Mutating a minibinder against a Caulobacter DUF2267 protein

The target is a DUF2267 domain-containing protein from Caulobacter.

Target sequence: MRPDHFTDLFSDAALDRCGPAGLAEGERVLLWMLRQWAAARVLREEPGARLSKTAGALISPRLASAFILMMSAIEGQVRRPLRFSTPGCRSYVDDEQRLIVACGVSPASSEMADRLIEGLVIAPEAVTLMARYLNAALAQEGMALPMRLDEPVIGSAPLRPRTLH

Starting binder sequence: PPPPPLKSYPFVVRDSRLDDFLEFLAERGLESEVEADAGDGRIIVAVTLDDDGDDEDVFYDLAEFLEEDAREAEAARAAA

Co-folded model of the target and the binder:
Amino acid sequence: MRPDHFTDLFSDAALDRCGPAGLAEGERVLLWMLRQWAAARVLREEPGARLSKTAGALISPRLASAFILMMSAIEGQVRRPLRFSTPGCRSYVDDEQRLIVACGVSPASSEMADRLIEGLVIAPEAVTLMARYLNAALAQEGMALPMRLDEPVIGSAPLRPRTLH
Amino acid sequence: PPPPPLKSYPFVVRDSRLDDFLEFLAERGLESEVEADAGDGRIIVAVTLDDDGDDEDVFYDLAEFLEEDAREAEAARAAA
Repeated sequence: MRPDHFTDLFSDAALDRCGPAGLAEGERVLLWMLRQWAAARVLREEPGARLSKTAGALISPRLASAFILMMSAIEGQVRRPLRFSTPGCRSYVDDEQRLIVACGVSPASSEMADRLIEGLVIAPEAVTLMARYLNAALAQEGMALPMRLDEPVIGSAPLRPRTLH
Repeated sequence: PPPPPLKSYPFVVRDSRLDDFLEFLAERGLESEVEADAGDGRIIVAVTLDDDGDDEDVFYDLAEFLEEDAREAEAARAAA
């Protein structure tokens, strides 16, 4: 049974807008949490409290804690400010994609997860460890992240053809 | 068979929080070593942890410390 408040925050319109069409449910939830964290920072709100009241109350306290741990560790060691889109954006940016894919592959390949985020953070190994706990918390809720071992777009292989216009 | 070896993971804290972080780790019996100055007032501390995930209580305590460190880093960035 899902709480009505979480469903309202992730209404079909908002959920359909959060990221590209090919994301699994766990990835879309993770992307939404990333964007809520970033929005809280822009608005000078406490993002941990915000995530506890949404993901923690509506899904799982363990999921909220694992996400807050990972983001707190990231913020203390970013090489530059991370880039996030607004919660309803129908695409995602490279930083968002790297974080999502890194979390998904972290149980199977800590080396690949480290490589995906080494341009974002100084010490990726601790972040990758925390990403494994985050992945486990999502899996416990039936939202396991896919392991996209053959599709790391930014950290392992160059993007292939895009139509710019 | 012997137990799995512990692993060392690099954590990053601000130099102003380093003594507090080392005390926090020592109070919890966690082995650590200051490995490097990462620049920009940030220090890399290698923390020896069990990789199997039975240490969730330790990770939640780490989350509280790291959340406060991140809040202070954000406040410093906003003030500058």

All structures and binding effects described here are predicted by computation, and none has been measured in a laboratory.

The first variant is Asp69Asn, in the binder's second helix, where the aspartate has no lasting contact with the target. The mutation is predicted to stabilize the complex greatly, and the variant becomes the incumbent. Asn69 only grazes target Gly76, but binder Arg77 gains a hydrogen bond to the backbone of target Glu75, while a few packing contacts elsewhere lapse. Binder Glu74 also draws near Glu75, so removing one negative charge may make this acidic neighborhood easier to approach.

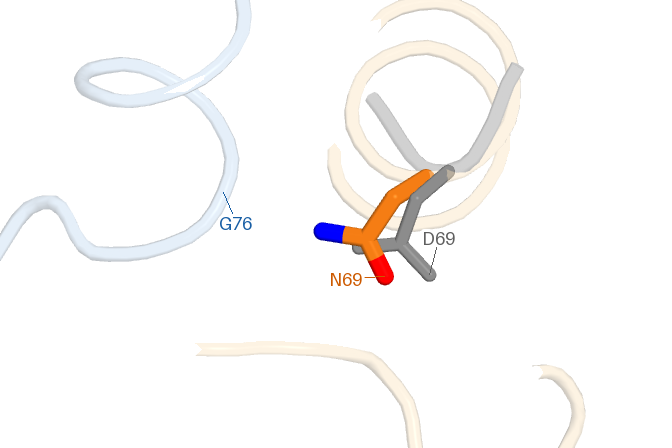
Asp69Asn beside target Gly76, with the old side chain in gray, the new one in orange and target residues in blue. Here and below, any dashes link polar atoms that lie close in one sampled model; only those that persist from model to model count as bonds in the text.

Glu56Lys reverses a charge earlier in the same helix, where the glutamate forms a salt bridge with target Arg62. The variant ranks about level with the incumbent and is not kept. Lys56 lies near the like charge of Arg62 and rests against target Tyr133. Either the salt bridge is worth little, or contact with the ring makes up for it.

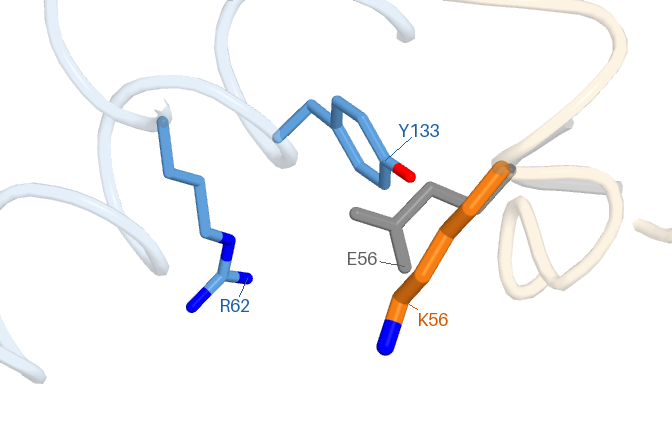
Glu56Lys with target Arg62 and Tyr133.

Glu67Asp shortens a helix side chain that leans on target Ile68. It is predicted to destabilize the complex severely. Asp67 loses that contact and sits close to the negative charge of target Glu46. The extra methylene of glutamate probably supplies both the reach to Ile68 and some freedom in placing the carboxylate.

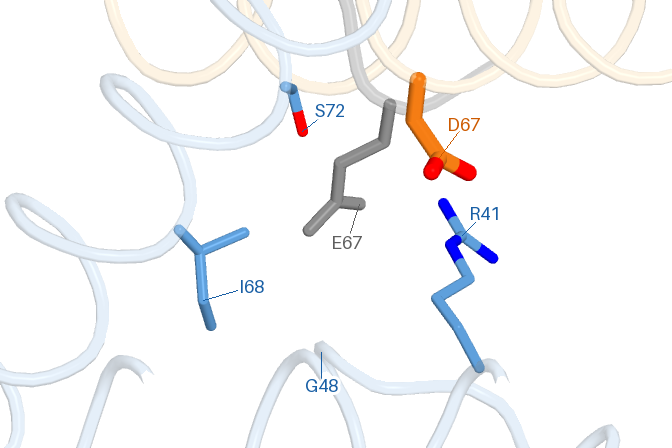
Glu67Asp with target Arg41, Gly48, Ile68 and Ser72.

The next variant is Asp54Glu + Ala63Met + Arg71Tyr + Ala73Glu. Asp54, in a loop, brushes target Tyr133. In the second helix, Ala63 sits against target Leu69, Arg71 forms a salt bridge with target Glu46, and Ala73 skims target Glu75 and Gly76. Together the mutations rank far worse. Met63 reaches target Ser65 as well as Leu69, but Glu54 and Tyr71 find no stable partner and Glu73 only grazes Gly76. Binder Phe59 leaves target Leu129, and binder Arg77 loses its hydrogen bond. The broken salt bridge and a new acid near Glu75 are both plausible costs, though neither is isolated.

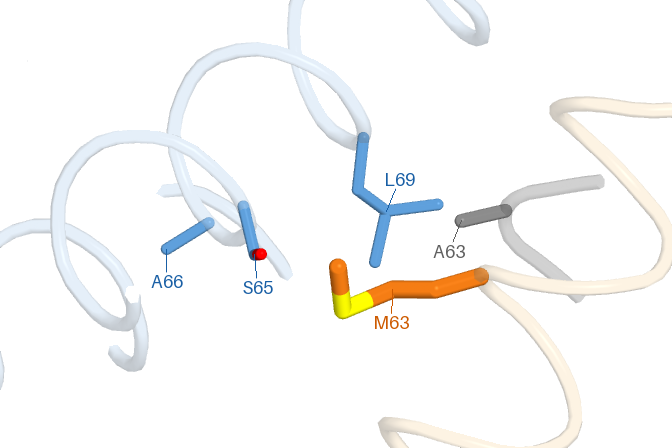
Ala63Met with target Ser65, Ala66 and Leu69.

Leu49Lys puts a charge in the binder's third strand, at a leucine in marginal contact with target Leu129. The predicted complex is much less stable. The binder shifts on the target, leaving Lys49 just within reach of target Tyr133, and binder Ala70 and Arg77 lose their contacts with target Ser72 and Glu75. Since the leucine touches so little, its role may be to support the binder's own hydrophobic packing, which lysine would do poorly.

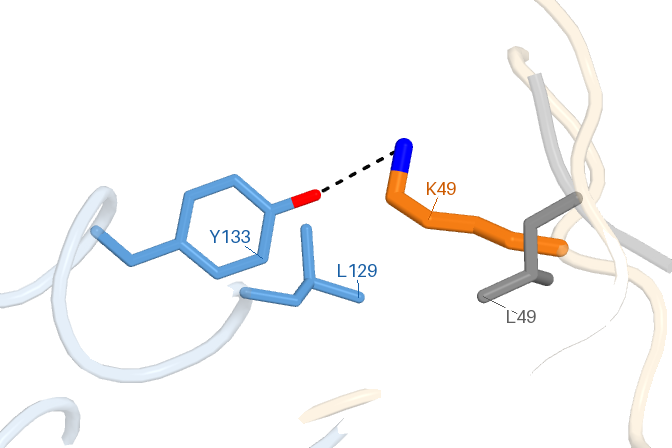
Leu49Lys with target Leu129 and Tyr133.

Arg42Lys + Leu66Ile + Glu67Val + Ala70Leu changes the third strand and the second helix together. Arg42 hydrogen-bonds to the backbone of target Val78 and lies against target Ile122. Leu66 lightly meets target Leu69, Ser72, Ala73 and Met130, while Glu67 and Ala70 rest on target Ile68 and Ser72, respectively. This variant ranks far below the incumbent, and its position on the target cannot be modelled reliably. Lysine lacks arginine's reach, two β-branched residues may weaken the helix, and leucine may crowd Ser72, but these possibilities cannot be separated.

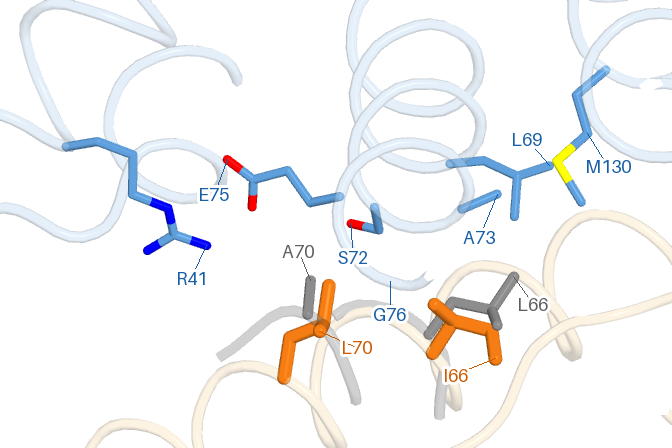
Ala70Leu and Leu66Ile, laid onto the earlier design's pose, with target Arg41, Leu69, Ser72, Ala73, Glu75, Gly76 and Met130.

Asp51Val replaces a loop aspartate that has only glancing contact with target Arg132. The variant ranks better and takes over as the incumbent, carrying Asn69 with it. Val51 settles against target Leu129, and binder Tyr60 gains contact with target Ala66. A small hydrophobic side chain likely suits the leucine surface better than a carboxylate that makes little use of the nearby arginine.

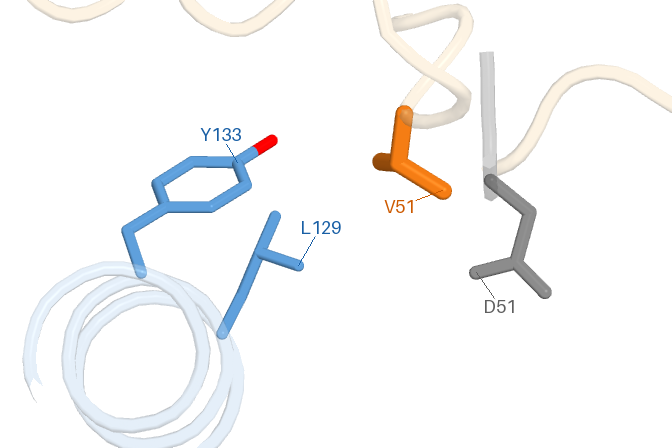
Asp51Val, with the old binder laid onto the new pose, beside target Leu129 and Tyr133.

In the first strand, Val12Thr swaps a methyl for a hydroxyl on a side chain that lies against target Gln77. A large loss of stability is predicted. Thr12 still meets Gln77, and binder Val51 gains a backbone hydrogen bond to target Tyr133, but binder Tyr60, Glu67 and Ala70 all lose packing along the helix. With the shape nearly unchanged, the likely cost is a polar group in a partly buried spot.

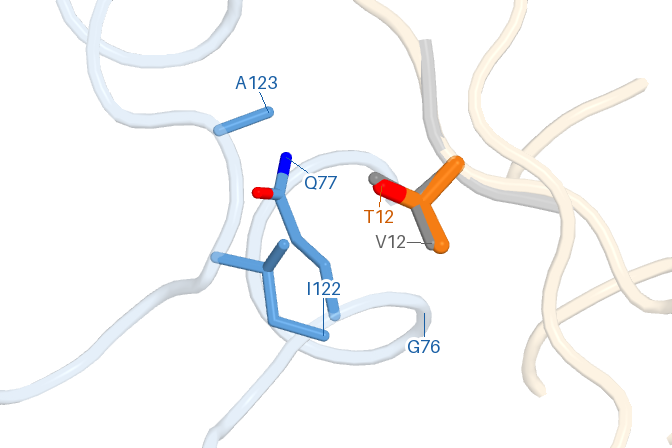
Val12Thr with target Gly76, Gln77, Ile122 and Ala123.

Leu66Met gives a longer, more flexible side chain to the helix position that loosely faces target Leu69, Ser72, Ala73 and Met130. Predicted stability is essentially unchanged, so Leu66 stays. Met66 fits more closely against Leu69 and Ala73, to no net benefit. The site appears to accept either hydrophobic residue.

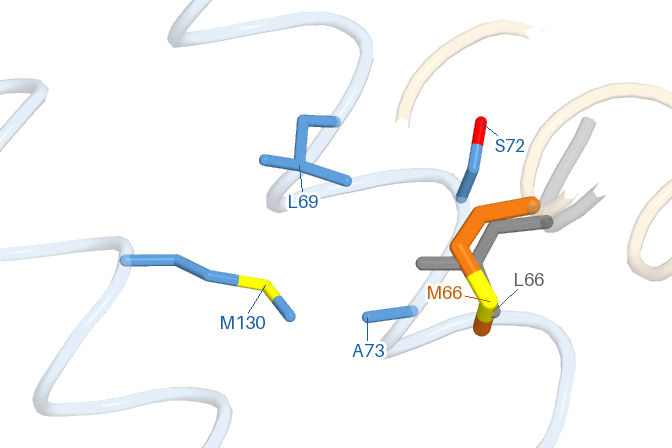
Leu66Met with target Leu69, Ser72, Ala73 and Met130.

Glu67Asp is now tried on the incumbent containing Val51, where the glutamate still leans on target Ile68. Again it ranks far worse. Asp67 is left with a faint contact to target Ser72, and binder Tyr60 comes away from target Ser65 and Ala66. Losing Ile68 is common to both backgrounds, which supports the idea that length matters here.

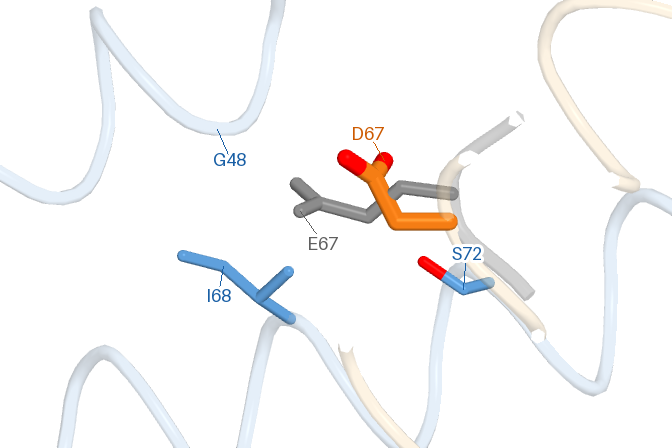
Glu67Asp with target Gly48, Ile68 and Ser72.

Tyr60Glu removes the helix aromatic that covers target Ser65 and Ala66. The ranking hardly moves, and the incumbent stands. Glu60 makes no persistent contact, while binder Leu66 closes in on target Ala73. The tyrosine seems dispensable, so its displacement in earlier variants was probably a symptom of other changes.

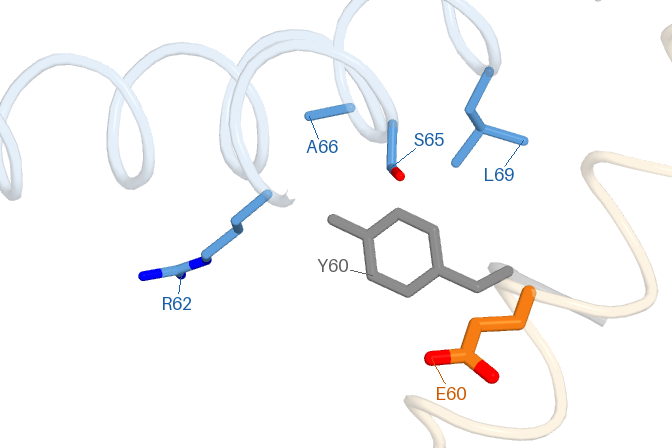
Tyr60Glu with target Arg62, Ser65, Ala66 and Leu69.

Val12Met lengthens the strand residue next to target Gln77 while keeping it nonpolar. It is predicted to destabilize the complex heavily, and no dependable binding arrangement emerges. Taken with the threonine result, this suggests a site that needs both the compact shape of valine and its nonpolar surface.

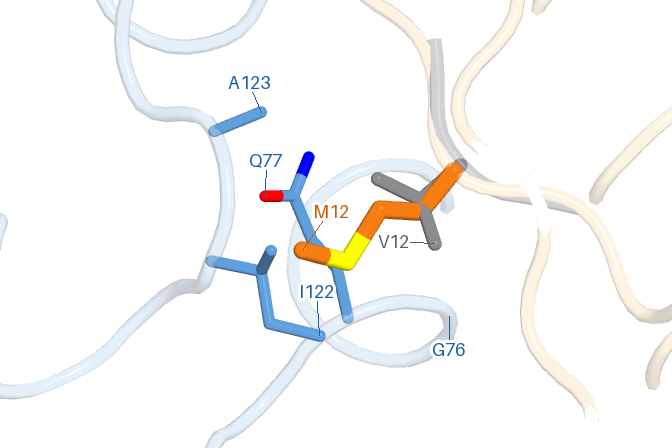
Val12Met, laid onto the earlier design's pose, with target Gly76, Gln77, Ile122 and Ala123.

Tyr9Val + Gly53Ile + Glu56Asp + Val58Leu spans the first strand, a loop and the second helix. Tyr9 lies across target Glu125, Ala126 and Leu129, and Glu56 pairs with target Arg62 while touching target Tyr133. Gly53 and Val58 have no regular target contact. The set is predicted to stabilize the complex, and all four mutations pass into the incumbent.

Val9 retains only Ala126, and Ile53 and Leu58 stay clear of the target. Asp56 keeps the salt bridge and hydrogen-bonds to Tyr133. Binder Asp54 now pairs with Arg62 too, and binder Val12 and Leu66 pick up target Ile122 and Ser72. In exchange, binder Val51 and Phe59 leave Leu129, and binder Tyr60 leaves target Ala66. The richer polar network may explain the gain, but no single mutation can be credited.

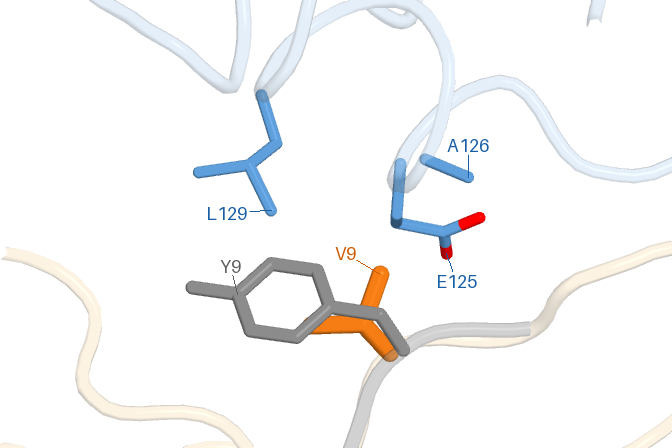
Tyr9Val with target Glu125, Ala126 and Leu129.

Next comes Phe11Tyr + Asp52Gln + Tyr60Ser + Ala70Gln. Phe11, in the first strand, sits on target Ala126 and Met130, and loop residue Asp52 forms a salt bridge with target Arg132. Tyr60 and Ala70 meet target Ser65 and Ser72, respectively. The variant ranks much worse, with no trustworthy placement on the target. Position 60 has already tolerated losing its ring, so suspicion falls more on the hydroxyl added at a hydrophobic contact, the lost charge pair or the extra bulk at position 70.

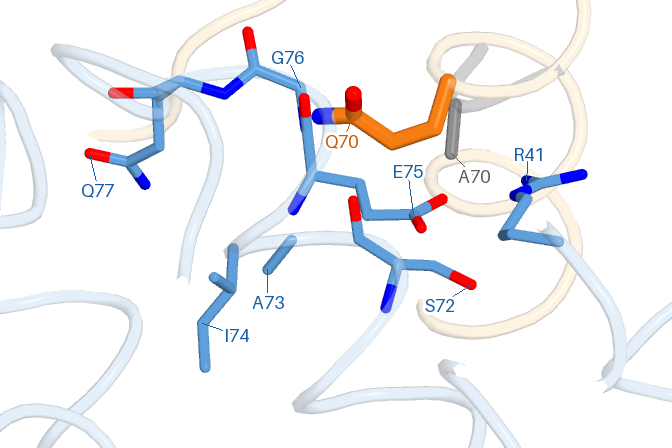
Ala70Gln, laid onto the earlier design's pose, with target Arg41, Ser72, Ala73, Ile74, Glu75, Gly76 and Gln77.

Leu62Arg alters a binder helix residue that just reaches target Leu69. The predicted destabilization is severe, and the docking becomes too uncertain to interpret. So slight a contact does not explain the result. The leucine may help hold the helix against the binder's strands, where a charge would be hard to bury.

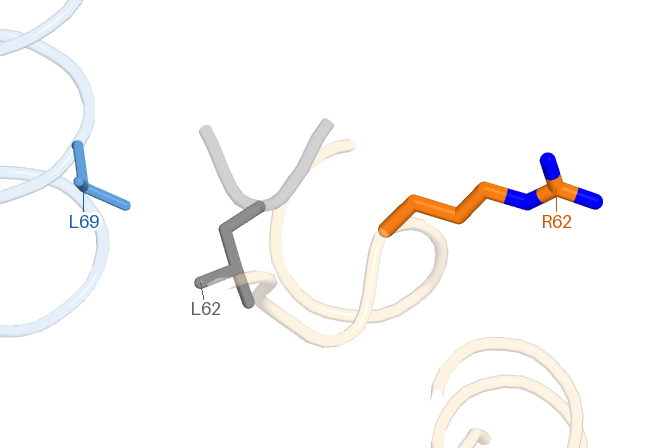
Leu62Arg, laid onto the earlier design's pose, with target Leu69.

Glu67Arg reverses the charge of a residue that, in this incumbent, rests on target Ile68, hydrogen-bonds to the backbone of target Gly48 and lies near the like charge of target Glu46. It ranks far worse. Arg67 does form a salt bridge with Glu46, and it touches Gly48 and Ile68, but the hydrogen bond is gone. Farther away, binder Asp54 loses target Arg62, and binder Asp56 and Phe59 lose their hydrogen bond and packing with target Tyr133. Binder Val51 and Ile53 make backbone hydrogen bonds to that tyrosine instead, and binder Val9 reaches target Leu129. Glutamate's particular fit may set the seating of the helix, which neither a shorter acid nor a longer base reproduces.

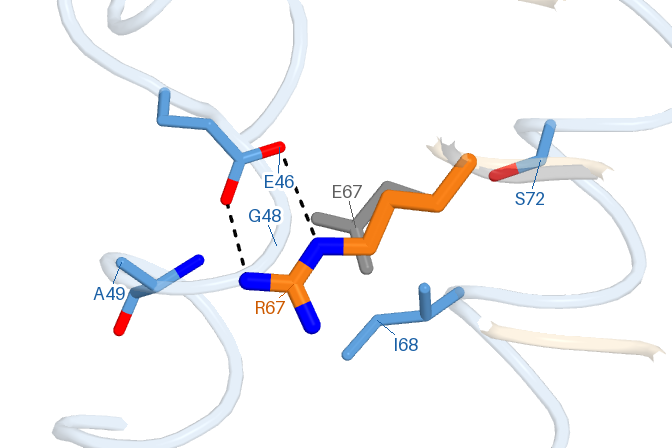
Glu67Arg with target Glu46, Gly48, Ala49, Ile68 and Ser72.

Ala73Arg places a long, basic side chain where the binder's helix skims target Glu75 and Gly76. The complex is predicted to be far less stable. Arg73 makes the same faint contacts, with no salt bridge to Glu75. Binder Ile44 gains target Ile122, but binder Asp54, Asp56 and Tyr60 lose interactions with target Arg62, Tyr133 and Ser65, respectively. The local contacts give no clear cause, though a preference for a small residue would also fit the earlier variant containing Glu73.

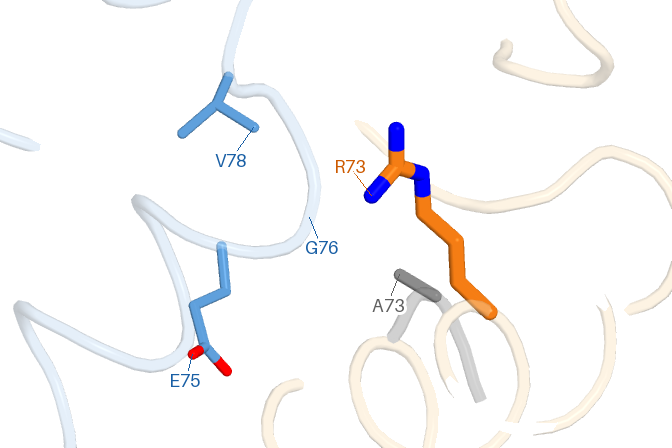
Ala73Arg with target Glu75, Gly76 and Val78.

The best design overall is Tyr9Val + Asp51Val + Gly53Ile + Glu56Asp + Val58Leu + Asp69Asn. It ranks far better than the start, and its interface is predicted with confidence.

Final binder sequence: PPPPPLKSVPFVVRDSRLDDFLEFLAERGLESEVEADAGDGRIIVAVTLDVDIDDDDLFYDLAEFLEENAREAEAARAAA

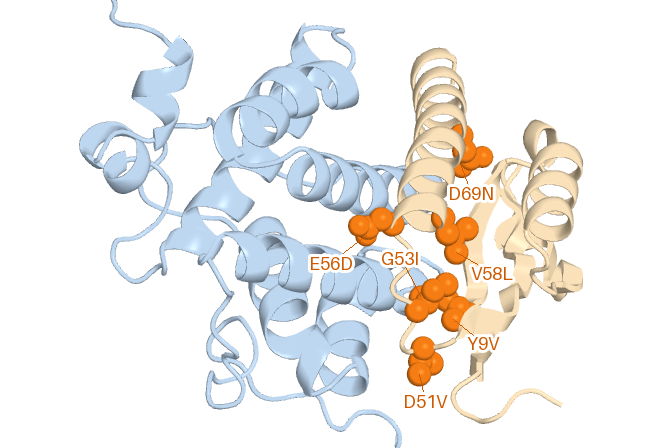
The whole final complex, with the target in pale blue, the binder in pale orange and side chains that differ from the start as orange spheres.

For this target, the predictions favor a binder that presents nonpolar strand residues beside a closely fitted helix. On the strands, Val9, Pro10, Phe11, Val12 and Ala38 cover target Gln77, Ile122, Ala123, Glu125, Ala126 and Met130, with a compact, nonpolar residue needed at position 12. On the helix, Phe59, Ala63, Leu66 and Ala70 follow target Tyr133, Leu69, Ala73 and Ser72, and Glu67 is preferred against target Ile68 and the Gly48 backbone. Binder position 69 does better as asparagine than aspartate, and position 51 as valine.

Polar contacts surround this surface in the model. Binder Asp52 pairs with target Arg132, binder Asp54 and Asp56 with target Arg62, and binder Arg71 with target Glu46. Binder Arg42 and Arg77 reach the target backbone at Val78 and Glu75. Most of these are not tested alone, and positions 56, 60 and 66 each tolerate a substitution.

The predictions disfavor a positive charge in place of binder Leu49 or Leu62, a polar or longer residue at 12, aspartate or arginine at 67, and arginine at 73. They also give little reason to chase an extra salt bridge or packing contact if it disturbs how the rest of the binder sits.